# Nanobody design against a Bacillales bacteriocin-protection protein

Target, a bacteriocin-protection protein from Bacillales: MVKKSSDLPVMSFADPLSFESWLDDNYTLPGIRLQIAKKNSGVVTISYNEALDVALCYGWVDSQKEALDEKTWLQRFTPRGAKSIWSKVNKDKTEQLITTERMKTPGYQAIEVAKKNGNWDKAYESQSIASLPEDFAIELELP

Starting nanobody (numbered sequentially, as is the target): QVQLQESGGGLVQPGGSLRLSCAASGTSIKNLIMGWYRQAPGKERELVASITAPLYTTYAESVEGRFTISRDNVKNTLYLQMNSLKPEDTAMYYCRDNSYRSWGQGTQVTVSS

Here is the predicted structure of the unmutated complex.
Amino acid sequence: MVKKSSDLPVMSFADPLSFESWLDDNYTLPGIRLQIAKKNSGVVTISYNEALDVALCYGWVDSQKEALDEKTWLQRFTPRGAKSIWSKVNKDKTEQLITTERMKTPGYQAIEVAKKNGNWDKAYESQSIASLPEDFAIELELP
Amino acid sequence: QVQLQESGGGLVQPGGSLRLSCAASGTSIKNLIMGWYRQAPGKERELVASITAPLYTTYAESVEGRFTISRDNVKNTLYLQMNSLKPEDTAMYYCRDNSYRSWGQGTQVTVSS
């Protein structure tokens, strides 16, 4: 069955502001599985793109998604680890979040870690070369 | 992390109503997936109703139209309004935080003539 230490809580937010407010106090937690409404379901939740923008501001990143029910699905969001790989898409989004003054201290800290360990520059090279470091092999399932 | 305490159970006649309460402490339930479960003697614990933020609710088929889950974010309390109660609704009712998988201790509901 499910192991407590490996299972992330399922959470739901109505909009980006509520997710930001929660992350202000909780960005050091191991992550969540975020409930997201399917298109035209009639259910109101934060969208995937809104959640990703918010998550990046706090040094968090998306990974696997899961089915949940007929109207909603789950997107995993976790803090970046010390060796976290950066996609070009997320690097570009992060730069835009800085330009629009949305980036938070934990987000800047994640960027500095990536610059120090080379993963900030490798993210661009990985997309350009069409090859993946061994760290990426497990995370090719990202949406 | 969240601590849950149910109340509001009791003995009621068929067709009657009860309102269960689940007071939560330790953290806000505002953004958690919350639920009510029940367990009748000799049966497995089953989901009765769940609620998320915003007000997305689901119900077991056996209670739909009769039971209503809700929450008060100011009081940090989850509710289950149970109307048109039937003898088969007799069970121990549990509040559950499905996000962090915490259980309350339960409150007994007995529907008997």
């Amino acid at each position: 069955m499910v192991k407590k230490s490996s299972d992330l809580p399922v959470m739901s937010f109505a909009d980006p502001l509520s997710f930001e407010s929660w992350l202000d106090d909780n960005y050091t937690l191991p992550g969540i599985r975020l409930q997201i409404a399917k298109k035209n379901s009639g259910v109101v939740t934060i969208s995937y793109n809104e959640a990703l923008d918010v998550a990046l501001c706090y040094g968090w990143v998306d990974s696997q998604k899961e089915a949940l029910d007929e109207k909603t699905w789950l997107q995993r969001f976790t803090p970046r680890g010390a060796k976290s790989i950066w996609s070009k898409v997320n690097k570009d989004k992060t730069e835009q979040l800085i330009t629009t003054e949305r980036m938070k201290t934990p987000g800047y800290q994640a960027i500095e870690v990536a610059k120090k360990n080379g993963n900030w520059d490798k993210a661009y090279e990985s997309q350009s070369i069409a090859s993946l470091p061994e760290d990426f092999a497990i995370e090719l399932e990202l949406p | 992390q969240v601590q849950l305490q149910e109340s509001g159970g009791g003995l009621v006649q068929p067709g009657g109503s009860l309102r269960l309460s689940c007071a939560a402490s330790g953290t806000s339930i505002k953004n958690l997936i919350m639920g009510w479960y029940r367990q009748a003697p000799g049966k497995e614990r089953e989901l009765v109703a769940s609620i998320t933020a915003p007000l997305y609710t689901t119900y077991a088929e056996s209670v739909e139209g009769r039971f209503t889950i809700s929450r008060d974010n100011v009081k940090n309390t989850l509710y289950l309004q149970m109307n048109s109660l039937k003898p088969e609704d007799t069970a121990m009712y549990y509040c559950r935080d499905n996000s962090y998988r915490s259980w309350g201790q339960g409150t007994q509901v007995t529907v008997s003539s």

Every structure and binding effect described here is a computational prediction, not a measurement.

## The binder loops along target P9 to A14

Trial 1 makes N31Y and P54G in the starting design. In CDR1, N31 shares a backbone-to-backbone hydrogen bond with target S12 and rests on target F13. In CDR2, P54 sits against target A14, V44 and T45. What the variant does to predicted binding, relative to the start, is reduce it greatly. No reliable pose emerges, so contacts cannot say which mutation is responsible. The starting design remains the current lead.

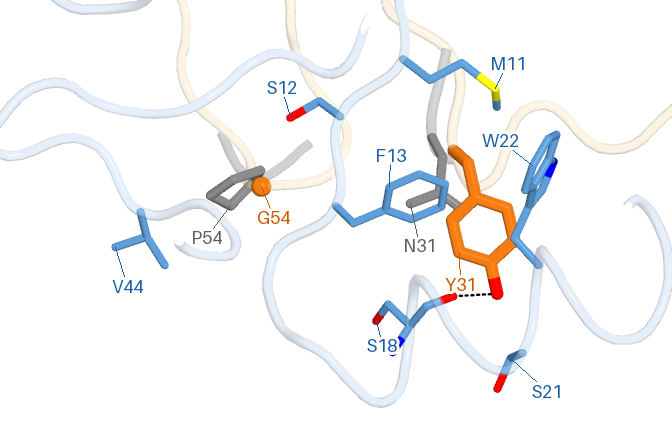
N31Y and P54G near target S12, F13, W22 and V44, with old side chains in gray, new ones in orange and target residues in blue. Only one of the repeated predictions is pictured each time, with dashes for its possible hydrogen bonds; the text goes by what most predictions agree on, which may be fewer bonds.

Trial 2 pairs P54G with T52N. Binder T52 touches and hydrogen-bonds to target Q35, while P54 lies on target A14, V44 and T45. T52N and P54G on the binder: predicted binding is up against the current lead. N52 keeps the bond to Q35 and also meets target S12, while G54 only grazes A14 and V44. Elsewhere, binder I33, A53 and Y100 gain packing on target Q35, S12 and M11, respectively. The pair may let the loop settle differently, though neither mutation can be credited alone. Both are carried forward.

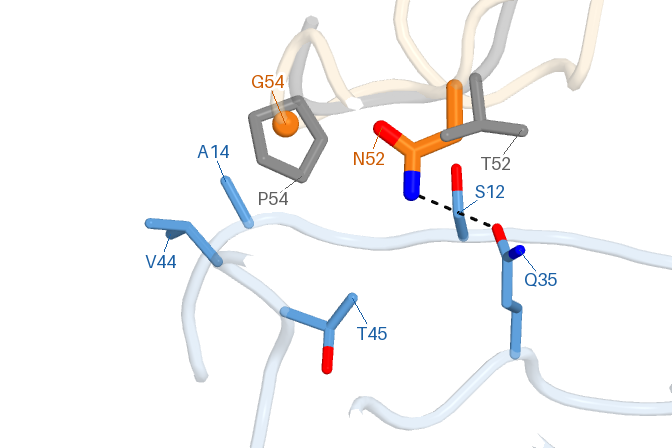
T52N and P54G beside target S12, A14, Q35, V44 and T45.

Trial 3 makes L32I in CDR1 and Y100R in CDR3. Both original residues lean on target M11, and Y100 also covers target P9. Computed against the current lead, the outcome is strongly negative for binding. The variant cannot be placed with confidence. A branch close to the backbone at 32, or a charge replacing the ring at 100, may suit this nonpolar patch poorly. Neither is kept.

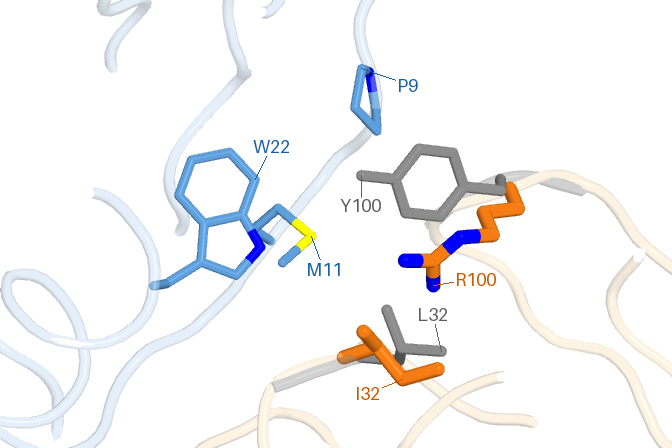
L32I and Y100R laid onto the earlier design's pose, with target P9, M11 and W22.

## The target's aromatic patch and its V43–T45 loop

Trial 4 makes N31F and Y56S. Binder N31 has its backbone bond to target S12 and its contact with F13. Binder Y56 spans target V43, D69, K71 and T72 and hydrogen-bonds to D69. What this variant does to modelled binding is improve it over the current lead.

F31 keeps the backbone bond and reaches target S18 and W22 as well as F13. S56 retains only V43 among its old partners, but both it and binder N52 now hydrogen-bond to the backbone of target V44, while N52 leaves S12. Fuller cover of the aromatic patch and closer polar pairing with the loop are both plausible contributors. This variant becomes the current lead.

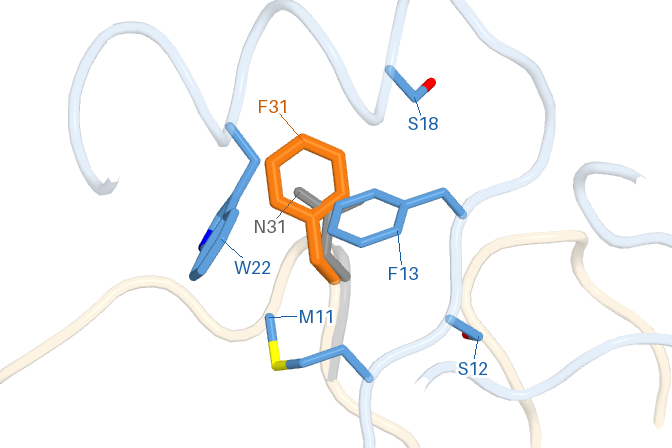
N31F among target M11, S12, F13, S18 and W22.

Trial 5 makes A53V and S56A. Binder A53 sits against target S12 and bonds to it through its own backbone. Binder S56 touches target V43 and bonds to the V44 backbone. With A53V and S56A on the binder, expected binding is far below the current lead. There is no dependable pose to inspect. Alanine lacks serine's hydroxyl and valine may crowd S12, so either could be costly. Both are dropped.

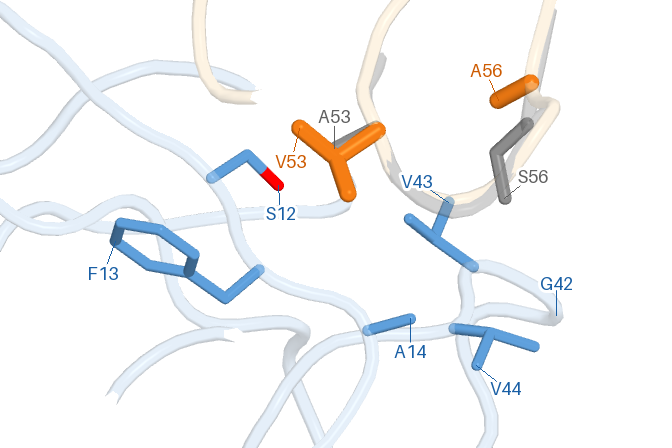
A53V and S56A near target S12, A14, V43 and V44.

Trial 6 makes N52H and A53N. Binder N52 bridges target Q35 and the V44 backbone with hydrogen bonds, next to the contact between A53 and target S12. The computed outcome against the current lead is heavily negative for binding. No clear binding arrangement is found. Both side chains grow, and this part of CDR2 may lack room for them. The lead is unchanged.

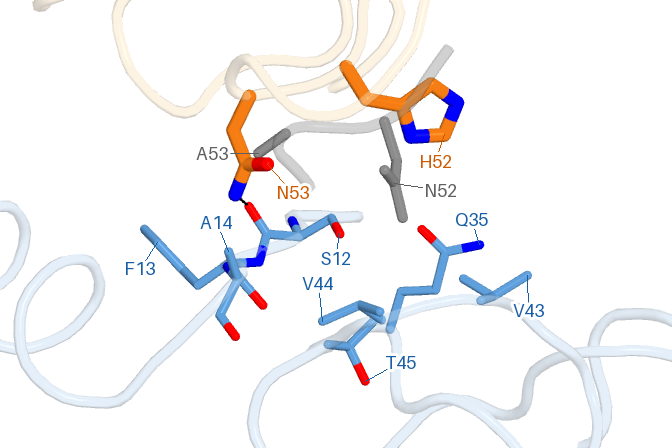
N52H and A53N with target S12, Q35 and V43 to T45.

Trial 7 makes F31Y and L32F. Binder F31 lies across target F13, S18 and W22, and L32 lies on target M11. What the variant does to predicted binding, relative to the current lead, is essentially nothing. Y31 and F32 keep their predecessors' contacts, including the backbone bond to target S12, and binder R101 gains a hydrogen bond to the backbone of target S6. Either ring appears to fit at 31, which suggests that tyrosine there does not by itself explain trial 1. The variant is not adopted.

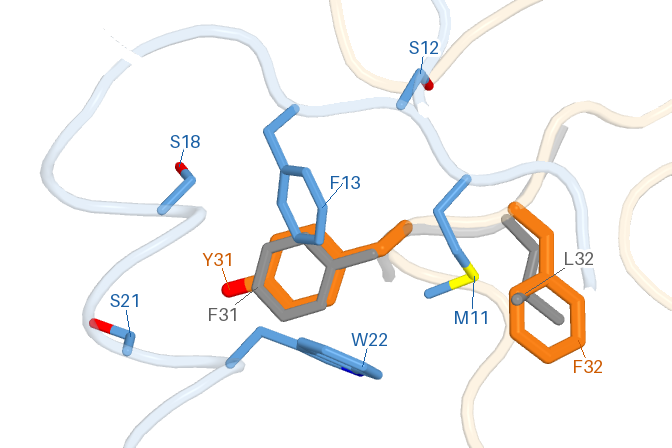
F31Y and L32F beside target M11, F13, S18 and W22.

## Target V10, CDR3 and the neighboring loops

Trial 8 makes N52D and S99L. Binder N52 bonds to target Q35 and V44. Binder S99 holds the backbone of target V10 through both its own backbone and its hydroxyl. N52D and S99L on the binder: modelled binding is sharply down from the current lead. The pose is too uncertain to give contacts. Aspartate adds a charge and gives up the amide's hydrogen-bond donor, while leucine has no hydroxyl, so either may undo a polar anchor. Neither is retained.

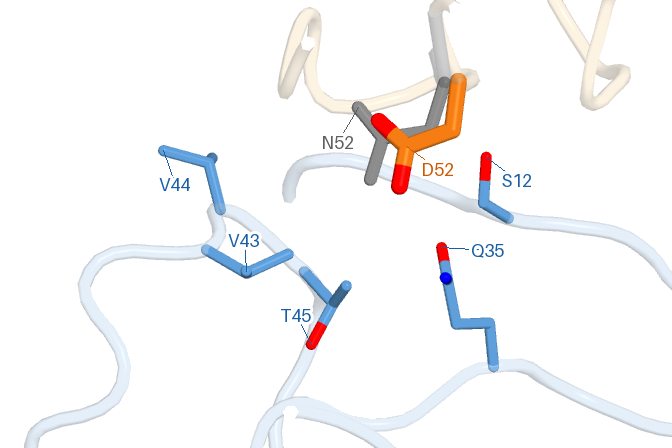
N52D laid onto the earlier design's pose, near target S12, Q35 and V44.

Trial 9 makes F31L and S99Y. Binder F31 covers target F13, S18 and W22 and pairs with the S12 backbone, while S99 pairs with target V10. Computed against the current lead, the result for binding is a large loss. L31 touches target M11, F13 and W22 but loses S18 and the S12 bond. Y99 rests on target P9 and M11 without bonding to V10. Binder L32 also comes off M11, and Y100 off P9. The new packing apparently cannot replace the lost bonds and contacts, and the lead stands.

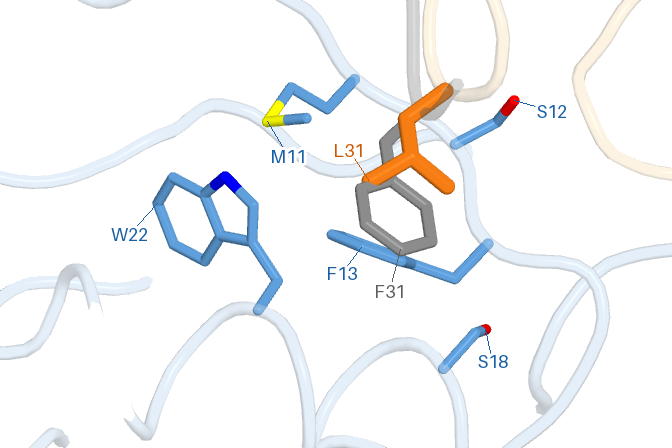
F31L with target M11, S12, F13, S18 and W22.

Trial 10 makes L32F and R101G. Binder L32 contacts target M11, and binder R101 sits close to target R33, another positive charge. What the variant does to expected binding is improve it relative to the current lead. F32 stays on M11, and G101 makes no consistent contact with the target. Relief of charge repulsion is a plausible reason, especially as L32F was part of a neutral pair in trial 7, but neither mutation is tested alone. Both are carried forward.

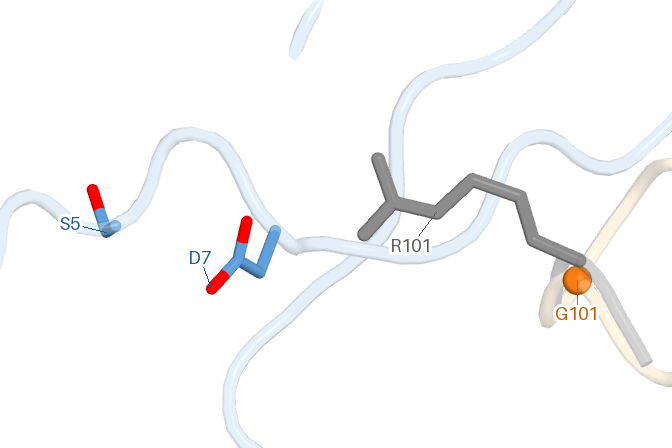
R101G near target S5 and D7.

Trial 11 makes F31L and N98W. Binder F31 occupies the aromatic patch, whereas N98 only brushes target V10. With these two on the binder, predicted binding falls far below the current lead. L31 keeps the S12 backbone bond this time and touches target M11, F13 and W22, and W98 reaches target V2 and L68. However, binder F32 loses M11, and S99 loses its backbone-to-backbone bond with V10. The bulky tryptophan, the missing ring at 31, or both may shift the binder on this stretch. Neither is kept.

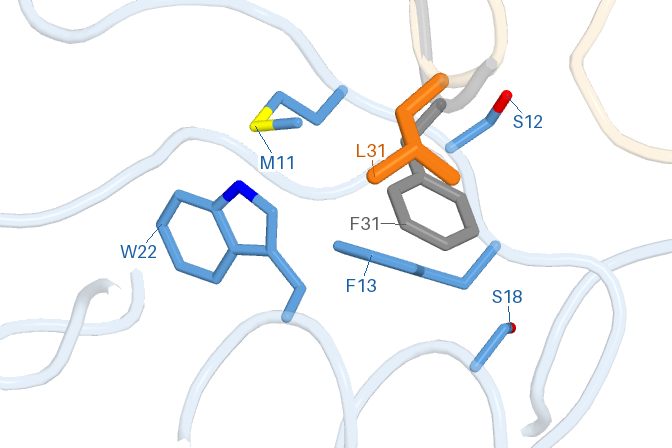
F31L against target M11, S12, F13, S18 and W22.

## CDR2 between target S12 and Q35

Trial 12 makes F31L and N52M. Binder F31 lies on target F13, S18 and W22, and N52 links target Q35 with V44. The computed comparison with the current lead is strongly negative for binding, and it yields no trustworthy pose. Methionine cannot reproduce the amide's hydrogen bonds, which may contribute. Leucine at 31 again appears in a poor variant, though always alongside another mutation. The lead stays.

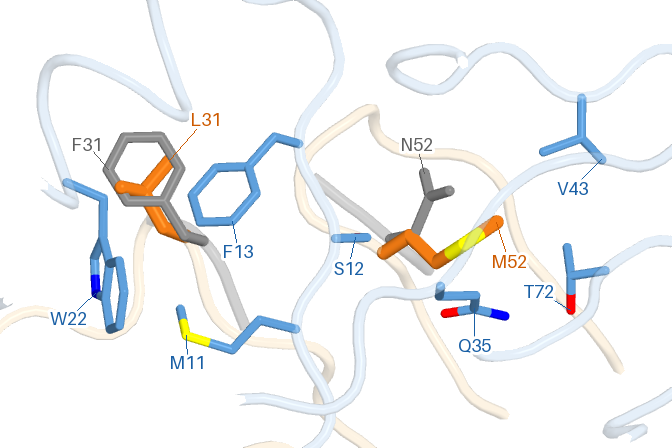
F31L and N52M with target F13, W22, Q35 and V43.

Trial 13 makes N52T and G54P, restoring the starting residues. Binder N52 bonds to target Q35 and V44, and G54 skims target A14 and V44. What the reversion does to modelled binding is cut it greatly relative to the current lead.

T52 makes only faint contact with target S12 and Q35, while P54 presses on target S12, F13 and A14. Binder F31 and A53 both lose their hydrogen bonds to S12, and I33 moves from target Q35 to V10. Together with trial 2, this suggests that positions 52 and 54 jointly govern how their neighbors sit on the target. N52 and G54 remain in the lead.

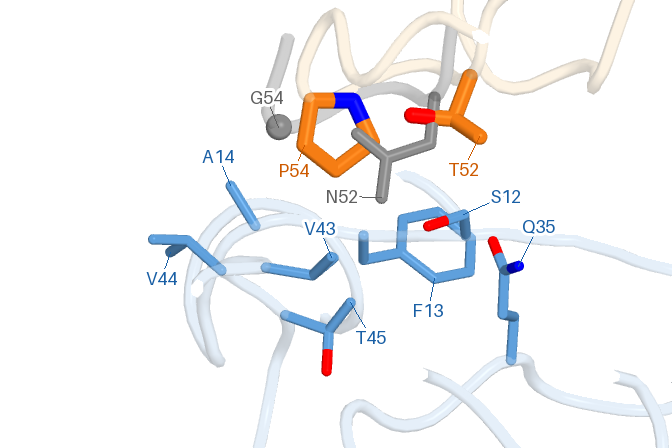
N52T and G54P beside target S12, F13, A14, Q35 and V44.

## The target backbone at V10 and S12

Trial 14 makes G54M and S99L. Binder G54 is in light contact with target A14 and V44, and S99 bonds to the backbone of target V10. G54M and S99L on the binder: expected binding is steeply down from the current lead. The variant finds no well-defined pose. Methionine may hinder a loop shape that glycine allows, and leucine again removes the hydroxyl at 99. Both are discarded.

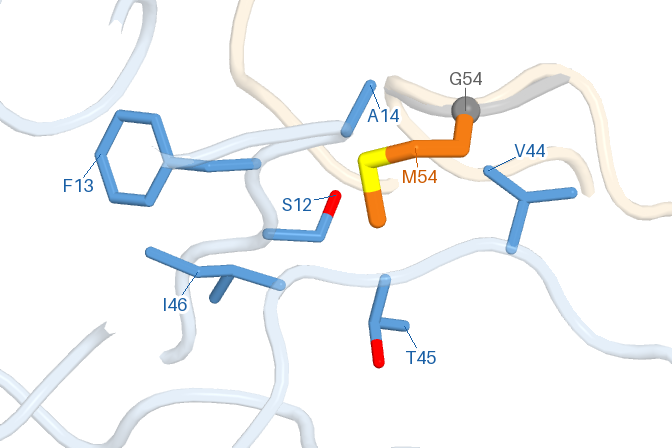
G54M laid onto the earlier design's pose, with target A14, V44, T45 and I46.

Trial 15 makes F31V and S99D. Binder F31 bonds to target S12 and covers the aromatic patch, and S99 bonds to target V10. Computed against the current lead, the outcome is very unfavorable for binding. Without a reliable pose, any explanation is tentative. Valine may be too short to span the patch, and aspartate, though polar, cannot donate a hydrogen bond as serine's hydroxyl can. The lead is unchanged.

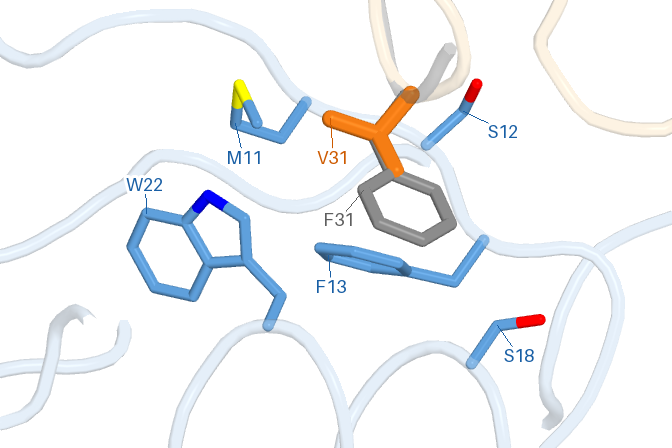
F31V laid onto the earlier design's pose, with target S12, F13, S18 and W22.

## The whole interface

The best design is the lead from trial 10, carrying N31F, L32F, T52N, P54G, Y56S and R101G. Its predicted binding is far better than that of the start, and its interface is modelled with confidence.

Final nanobody: QVQLQESGGGLVQPGGSLRLSCAASGTSIKFFIMGWYRQAPGKERELVASINAGLSTTYAESVEGRFTISRDNVKNTLYLQMNSLKPEDTAMYYCRDNSYGSWGQGTQVTVSS

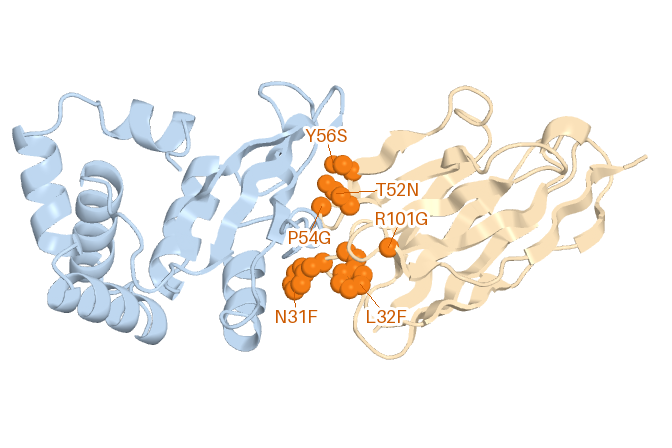
The final complex, with the target in pale blue, the binder in pale orange and side chains that differ from the start as orange spheres.

The predictions favor a binder that hydrogen-bonds along the target's V10 to S12 stretch and packs around those bonds. Binder position 31 does best with an aromatic ring, phenylalanine or tyrosine, over target F13, S18 and W22, while its backbone pairs with S12. Serine at 99 holds the target V10 backbone. Around them, leucine or phenylalanine at 32 covers target M11, I33 meets target S12 and Q35, and Y100 covers target P9.

In CDR2, the predictions favor compact residues: asparagine at 52 to bridge target Q35 and V44, alanine at 53 against target S12, glycine at 54, and serine at 56 to bond to the V44 backbone.

Because the mutations come in pairs, single-position preferences remain inferences. With that limit, the predictions favor avoiding aliphatic replacements at 31, added bulk at 53 or 54, loss of the hydrogen-bonding side chains at 52, 56 and 99, and a positive charge at 101 next to target R33.